Designing a minibinder against an OsmC family protein

A lone tyrosine stands among arginines on a largely helical surface of the target, an OsmC family protein from Streptomyces cinereospinus. Facing it is a 93-residue minibinder with three helices. All structures and outcomes here come from computation rather than measurement.

Target sequence: MTHTGELLGTSTVRVTSAPGRAKLVELPLTPAQVPMGVRDEVARHYQFTDGQFEPMATTLDYLVGAAVACMTGSFGGRLGAIGQNTSNGELTAEGTGSLVVDQGVIRVKAIHVAYTLALDEQVDEAKARRAHDTHARYCPVARSIGACIELTSDLTLRSTS

Starting binder sequence: GLLTKEEVLEEVFEFLKPYIEEQVKELKKMGVDFEKVSKMDVAYVVADEVEEEIDEILERQDPDDPDGYLTFEDALDELRDELMDLVEEYINQ

Backbone model:
């Protein structure tokens, strides 16, 4: 049992700058490098013009994606514990990160996750909604960033009738 | 009277046992593949459902105990391994 506050392990990544204002990120057990750069409102904030960058997903897009993926995984685990399988696309999520300017610096102010779930007939709907209402309590990313970024979610059940 | 930390954890654990057993039995009836289910999530969804009752047990702690006062989350963290072992035990019955 790893106790509260005890070091569980480390996460080590490598980053290399590349043309087009890209950063190439090497992640554990991931053969392809992940490119991160600038686009749209981020590029405009720095006053980059066409030809000064190669448009691509930003580091903030990946921050939002990681948060949404972690929350979806945590919700899926809780759904599994009440008998709802999510392995075949029964649970999907659309996340929206709100970008603001904070004293000249762009930051993510909030992330909202809109879940859609095809609820199995034999799974109690009240249990599924409680699993939704409590999943952030046990989400690693929510625990890591929730003091700085407002994390919210909603749940829409797809009709099975 | 008031309960020690060890006593309150024991009461929470014993309180949860029949609810965890029932949850595992329900999952077996549903045909769940337990290799795809987190034992911690099974225990914690059960605990969340009866959080009010667990809080009533926790309220019997001495609020001035120099060892501290366990919150709901503290109690689950302290019991985590035992609860996961219990879930595994019921799965294998």
């Amino acid at each position: 049992m790893t106790h509260t506050g005890e070091l569980l392990g480390t996460s080590t990544v490598r980053v290399t700058s590349a043309p087009g204002r890209a950063k190439l990120v090497e992640l554990p057990l991931t053969p392809a490098q992940v490119p991160m750069g600038v686009r749209d409102e981020v590029a405009r904030h720095y006053q980059f013009t066409d030809g000064q960058f190669e448009p691509m997903a930003t580091t903030l897009d990946y921050l939002v994606g990681a948060a949404v993926a972690c929350m979806t995984g945590s919700f899926g685990g809780r759904l599994g514990a009440i008998g709802q399988n999510t392995s075949n696309g029964e649970l999907t999520a659309e996340g929206t990160g709100s970008l603001v300017v904070d004293q000249g610096v762009i930051r993510v102010k909030a992330i909202h996750v809109a879940y859609t779930l095809a609820l199995d007939e034999q799974v109690d709907e009240a249990k599924a909604r409680r699993a939704h209402d409590t999943h952030a309590r046990y989400c690693p990313v929510a625990r890591s960033i929730g003091a700085c970024i407002e994390l919210t979610s909603d749940l829409t059940l797809r009709s099975t009738s | 009277g008031l309960l020690t930390k060890e006593e309150v954890l024991e009461e929470v654990f014993e309180f949860l046992k029949p609810y965890i057993e029932e949850q595992v039995k329900e999952l077996k009836k549903m045909g769940v593949d337990f290799e795809k289910v987190s034992k911690m999530d099974v225990a914690y969804v059960v605990a969340d459902e009866v959080e009010e009752e667990i809080d009533e047990i926790l309220e019997r702690q001495d609020p001035d105990d120099p060892d501290g006062y366990l919150t709901f989350e503290d109690a689950l963290d302290e019991l985590r391994d035992e609860l996961m072992d219990l879930v595994e035990e019921y799965i294998n019955q």

In the starting model, binder helix 2 lies across the site, with Asp48 meeting that tyrosine, target Tyr138, along with target Arg78 and Arg137. Binder Leu27 and Val45 rest on target Ala81 and Ile82, while helix 3 reaches the target's N-terminus. Every substitution is in the binder, and each variant is built on and compared with the baseline, the best design so far.

1. With p.Val45Ile, p.Asp48Asn and p.Glu73Arg, is predicted binding tightened or loosened? Loosened, by the look of it. In helix 2, Ile45 trades target Ala81 for Ala131, and Asn48 keeps the hydrogen bond to target Tyr138 but loses the salt bridges to Arg78 and Arg137. In helix 3, position 73 gives up its bridge to target Arg137 and puts a positive charge near Arg143. Poorer charge matching is a likely cause, though no substitution is isolated.

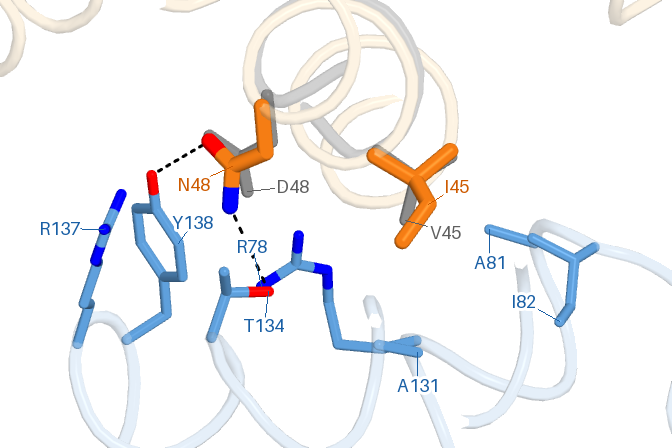
Binder p.Asp48Asn and p.Val45Ile near target Arg78, Ile82, Arg137 and Tyr138, with old side chains gray, new ones orange and target residues blue. Each close-up shows one of several predicted models, with close polar atoms joined by dashes; the discussion ignores those that don't recur across predictions.

2. Does the p.Arg80Lys variant bind more tightly than the baseline in the model? No, about as tightly. Arg80 in helix 3 only grazes target Met1 and Thr2, and lysine makes no lasting contact. The charge is preserved and there seems little to lose, so the starting design stays.

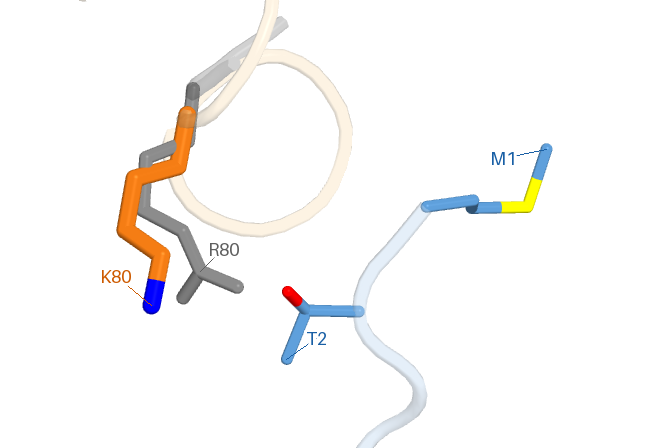
Binder p.Arg80Lys beside target Met1 and Thr2.

3. What is the expected binding outcome of p.Val42Gln? Likely impaired relative to the baseline. Either side chain rests on target Ala81 from helix 2, and binder Glu49 even gains contact with target Arg130, so the contacts alone do not explain the decline. A polar amide may be a poorer partner than valine for alanine's methyl group.

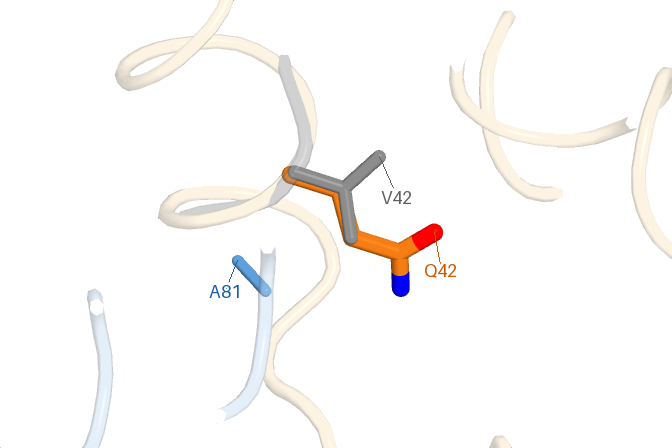
Binder p.Val42Gln beside target Ala81.

4. Might the variant with p.Asp41Gly, p.Val42Asn and p.Glu49Met be expected to bind more poorly? Yes, far poorer binding is expected. In the baseline, Asp41 lies against target Gly77 and Arg78, Val42 meets target Ala81, and Glu49 skims target Lys127 and Arg130. The variant cannot be placed reliably, so its contacts are unknown. Glycine and asparagine are both poor helix formers and may unsettle helix 2.

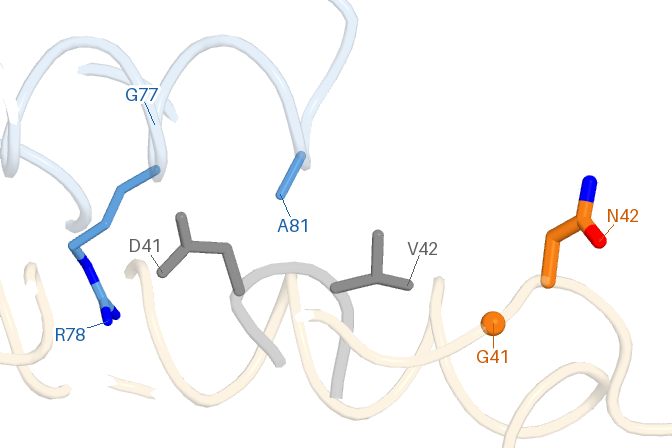
Binder p.Asp41Gly and p.Val42Asn, laid onto the earlier design's pose, with target Gly77, Arg78 and Ala81.

5. With p.Val32Gln, is modelled binding tightened or loosened? Seemingly neither. Val32, in a binder loop, hardly reaches target Gly83, whereas glutamine hydrogen-bonds to target Asn85 and the backbone of Gly80. These bonds may only repay the cost of shedding water and ordering a flexible side chain. The substitution is not kept.

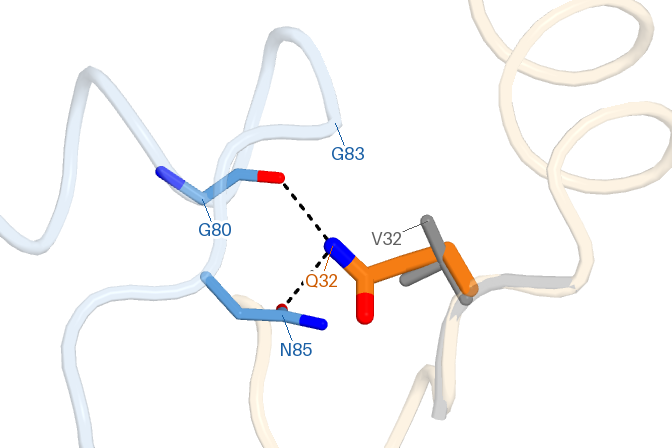
Binder p.Val32Gln with target Gly80, Gly83 and Asn85.

6. Is the variant with p.Leu27Val, p.Val37Tyr and p.Phe72Val predicted to bind more tightly than the baseline? No, less tightly. The shorter Val27 in helix 1 holds target Ile82 but loses Ala81. Val72 abandons phenylalanine's contact with target Arg137 and only brushes Tyr138. In the loop, Tyr37 stays on target Gly80 and adds a hydrogen bond to Asn85. The lost packing plausibly outweighs that gain.

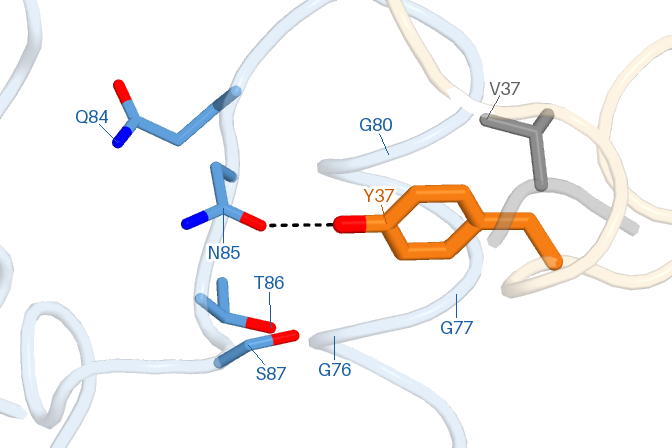
Binder p.Val37Tyr among target Gly77, Gly80, Gln84 and Asn85.

7. What binding outcome is expected from p.Val42Tyr, p.Val45Glu and p.Glu73Gly? Likely much impaired. No dependable arrangement emerges, leaving only the old contacts as clues. Bulky tyrosine replaces a valine on target Ala81, a charge replaces the valine nestled against target Arg78, Ala81 and Ile82, and glycine removes an acid paired with target Arg137. Any of these could contribute.

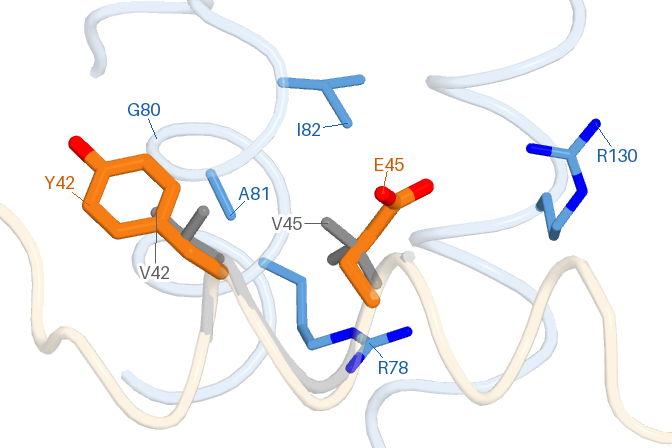
Binder p.Val45Glu and p.Val42Tyr with target Arg78, Ala81, Ile82 and Arg130.

8. Might p.Val42Leu, p.Tyr44Gln and p.Leu76Ile be expected to weaken binding? No; predicted binding is similar, and the baseline stands. Leu42 has only a glancing contact with target Ala81, Gln44 takes over tyrosine's place against target Tyr138, and Ile76 loses a faint touch on that ring. Binder Val37 and Val45 also shed some packing. In this combination, position 42 appears to tolerate another aliphatic residue, and position 44 need not be aromatic.

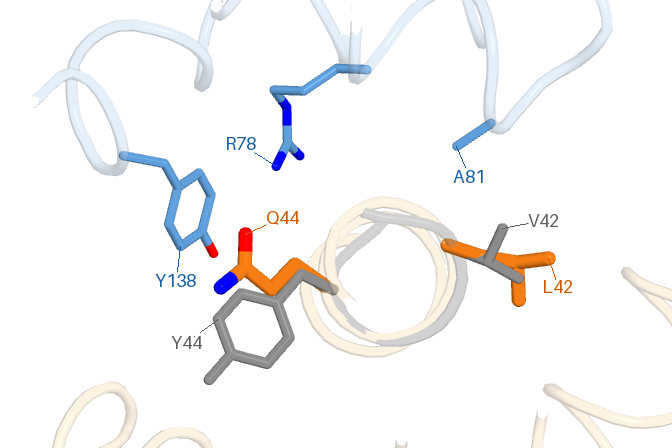
Binder p.Tyr44Gln and p.Val42Leu with target Arg78, Ala81 and Tyr138.

9. With p.Glu49Trp, is predicted binding tightened or loosened? Tightened, by the look of it. Where glutamate only skims target Lys127 and Arg130, tryptophan settles against them and Ala126. Lysine and arginine have long hydrocarbon stems beneath their charges, and the broad indole ring probably covers these better than a carboxylate can. Elsewhere, binder Asp41 gains a salt bridge to target Arg78, while binder Met30 leaves target Gln122. This variant becomes the baseline.

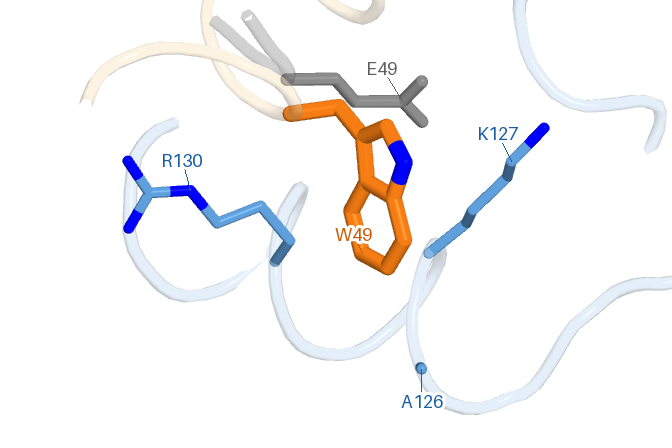
Binder p.Glu49Trp with target Ala126, Lys127 and Arg130.

10. Does the variant with p.Trp49Glu, p.Arg80Lys and p.Ile91Leu bind more tightly in the model? No, less tightly. Glu49 forms a salt bridge with target Arg130 but releases Ala126 and Lys127, and binder Asp48 and Glu51 lose their bonds to that arginine. Lys80 leaves target Met1, and position 91 stays clear of the target. Since p.Arg80Lys alone makes little difference in variant 2, removing tryptophan is the likeliest cause.

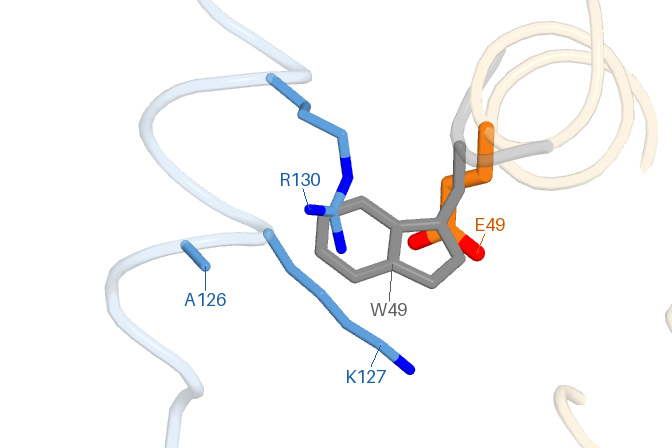
Binder p.Trp49Glu with target Ala126, Lys127 and Arg130.

11. How is binding expected to fare with p.Leu27Ile, p.Asp41Gly and p.Phe72Ser? It is likely to be greatly impaired. Ile27 keeps target Ile82 but misses Ala81, just as valine does. Gly41 forfeits the packing against target Gly77 and Arg78 and the salt bridge to the latter, while Ser72 lets go of target Arg137. Binder Asp48 also parts from target Tyr138. The losses are too widespread to assign to one substitution.

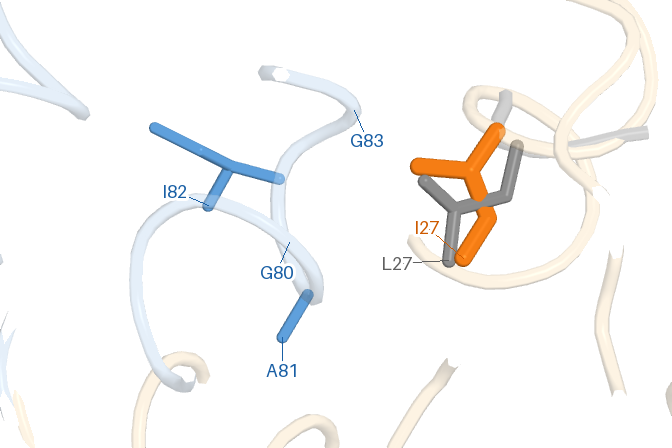
Binder p.Leu27Ile with target Gly80, Ala81, Ile82 and Gly83.

12. Might the p.Asp48Asn variant be expected to bind more poorly? Yes, much poorer binding is predicted. In the baseline, Asp48 forms salt bridges with target Arg78 and Arg137, hydrogen bonds with Thr134 and Tyr138, and a backbone hydrogen bond with Arg130. With asparagine, the binder finds no convincing position. The side chains are nearly the same size, which suggests that the carboxylate itself anchors this basic site.

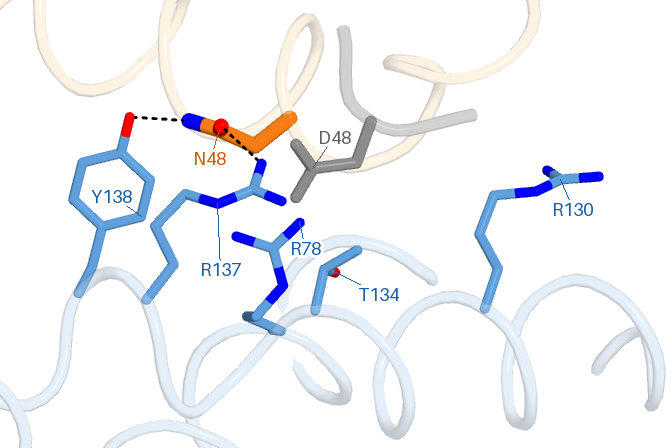
Binder p.Asp48Asn among target Arg78, Arg130, Thr134, Arg137 and Tyr138.

13. With p.Leu27Phe, p.Phe72Ile and p.Leu76Tyr, is computed binding tightened or loosened? Loosened considerably, it seems. Beforehand, Leu27 fits against target Ala81 and Ile82, Phe72 leans on target Arg137, and Leu76 just reaches target Tyr138. The new rings may crowd the interface, but the variant's placement is too uncertain to show this.

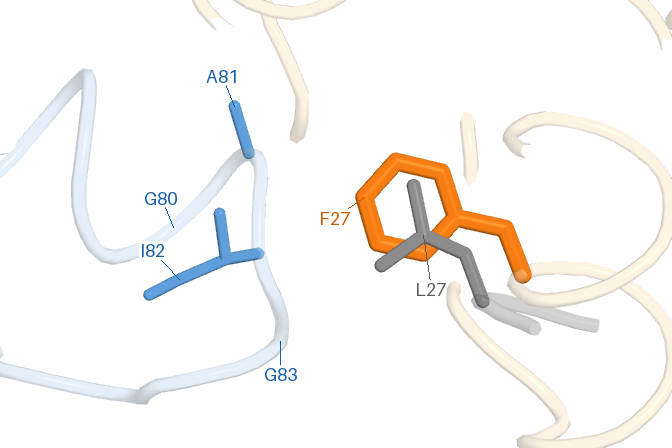
Binder p.Leu27Phe with target Gly80, Ala81, Ile82 and Gly83.

14. Is the variant with p.Glu59Asp, p.Phe72Tyr and p.Arg80Val predicted to bind more tightly than the baseline? Yes, more tightly, and all three substitutions carry forward. The contacts do not show why. Position 59 has no stable target partner before or after, and Val80 meets target Met1 as arginine does. Tyr72 only grazes target Arg137 and Tyr138, where phenylalanine rests on the arginine, and binder Glu73 loses its bridge to that same arginine.

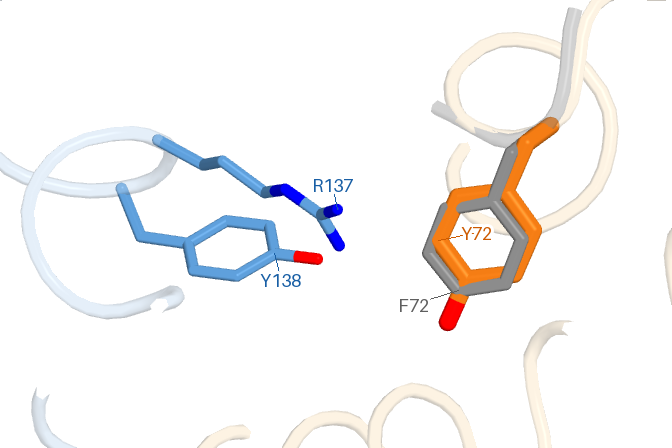
Binder p.Phe72Tyr beside target Arg137 and Tyr138.

15. What is the expected effect on binding of p.Trp49Glu, p.Tyr72Phe and p.Val80Lys? Likely a severe impairment. Glu49 retains target Arg130 but loses Ala126 and Lys127, and binder Asp48 and Glu51 again lose their bonds to that arginine. Lys80 drops target Met1. Binder Phe72 and Glu73 regain target Arg137, evidently without compensating. The result fits an important role for Trp49, without isolating it.

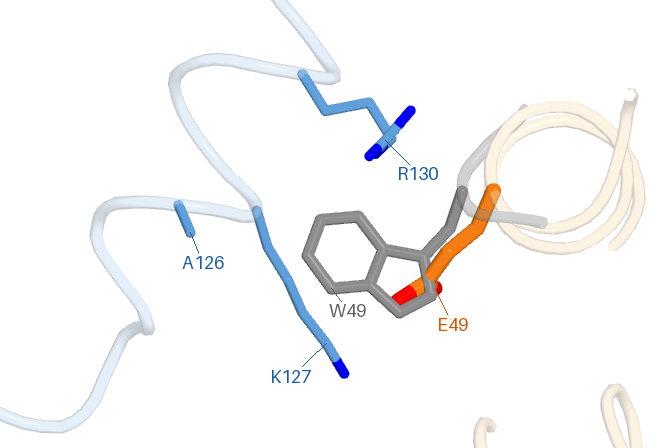
Binder p.Trp49Glu beside target Ala126, Lys127 and Arg130.

16. Might p.Glu26Ala, p.Met40Asp and p.Leu76Val be expected to weaken binding? Yes, far weaker binding is expected. Position 26 has no lasting target contact either way, and positions 40 and 76 lose only faint touches on target Met1 and Tyr138, respectively. Yet the binder shifts, breaking the links from its Gln23, Val37 and Asp48 to target Lys127, Gly80 and Arg130. An indirect effect, perhaps on packing between the binder's own helices, is plausible.

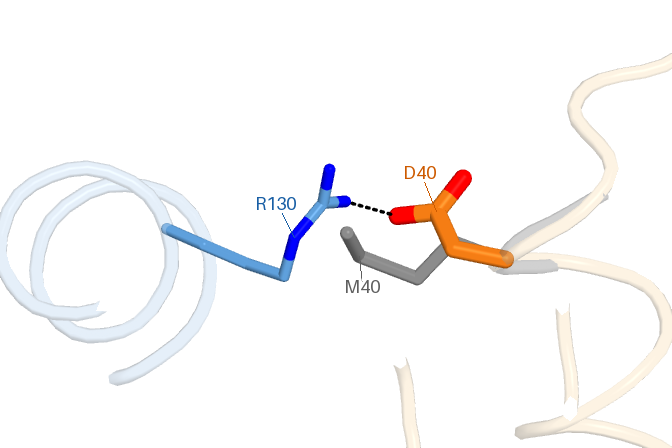
Binder p.Met40Asp, with the old binder laid onto the new pose and target Arg130 drawn.

The best design is variant 14, which carries p.Glu49Trp, p.Glu59Asp, p.Phe72Tyr and p.Arg80Val. It is predicted to bind far better than the starting design, and its interface is modelled with confidence.

Final binder sequence: GLLTKEEVLEEVFEFLKPYIEEQVKELKKMGVDFEKVSKMDVAYVVADWVEEEIDEILDRQDPDDPDGYLTYEDALDELVDELMDLVEEYINQ

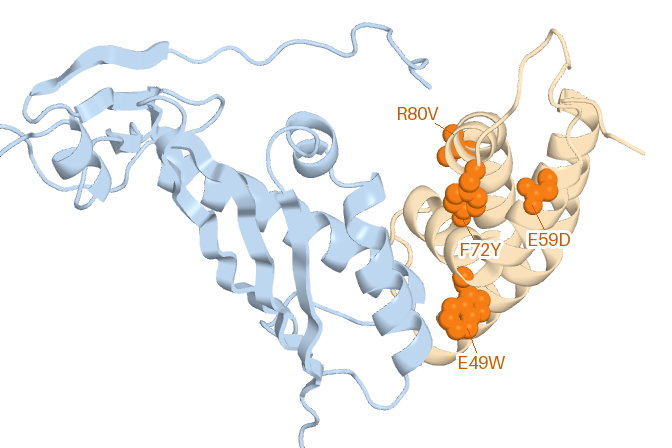
The final complex, with the target pale blue, the binder pale orange and side chains that differ from the start as orange spheres.

What does this target want from a binder? The predictions favor an interface centered on helix 2, with aspartate at 48 facing target Thr134, Arg137 and Tyr138, and tryptophan at 49 covering target Ala126, Lys127 and Arg130. Single substitutions support both choices. Further acids complement the basic surface: binder Glu51 pairs with target Arg130 and Arg137, binder Glu73 pairs with target Arg143, and binder Asp41 lies against target Arg78.

Around target Ala81 and Ile82, the predictions favor aliphatic side chains, namely binder Leu27, Val42 and Val45, though only position 42 is tested alone. Binder Asp59, Tyr72 and Val80 are supported only as a set, and an extra hydrogen bond from the loop brings no assured gain.

The models argue against neutralizing binder Asp48, giving up Trp49 or placing a polar amide at 42. On the evidence of combined substitutions, they also discourage glycine at 41, a charge at 45, reshaping Leu27, removing the acid at 73, and assuming that residues with little target contact are free to change.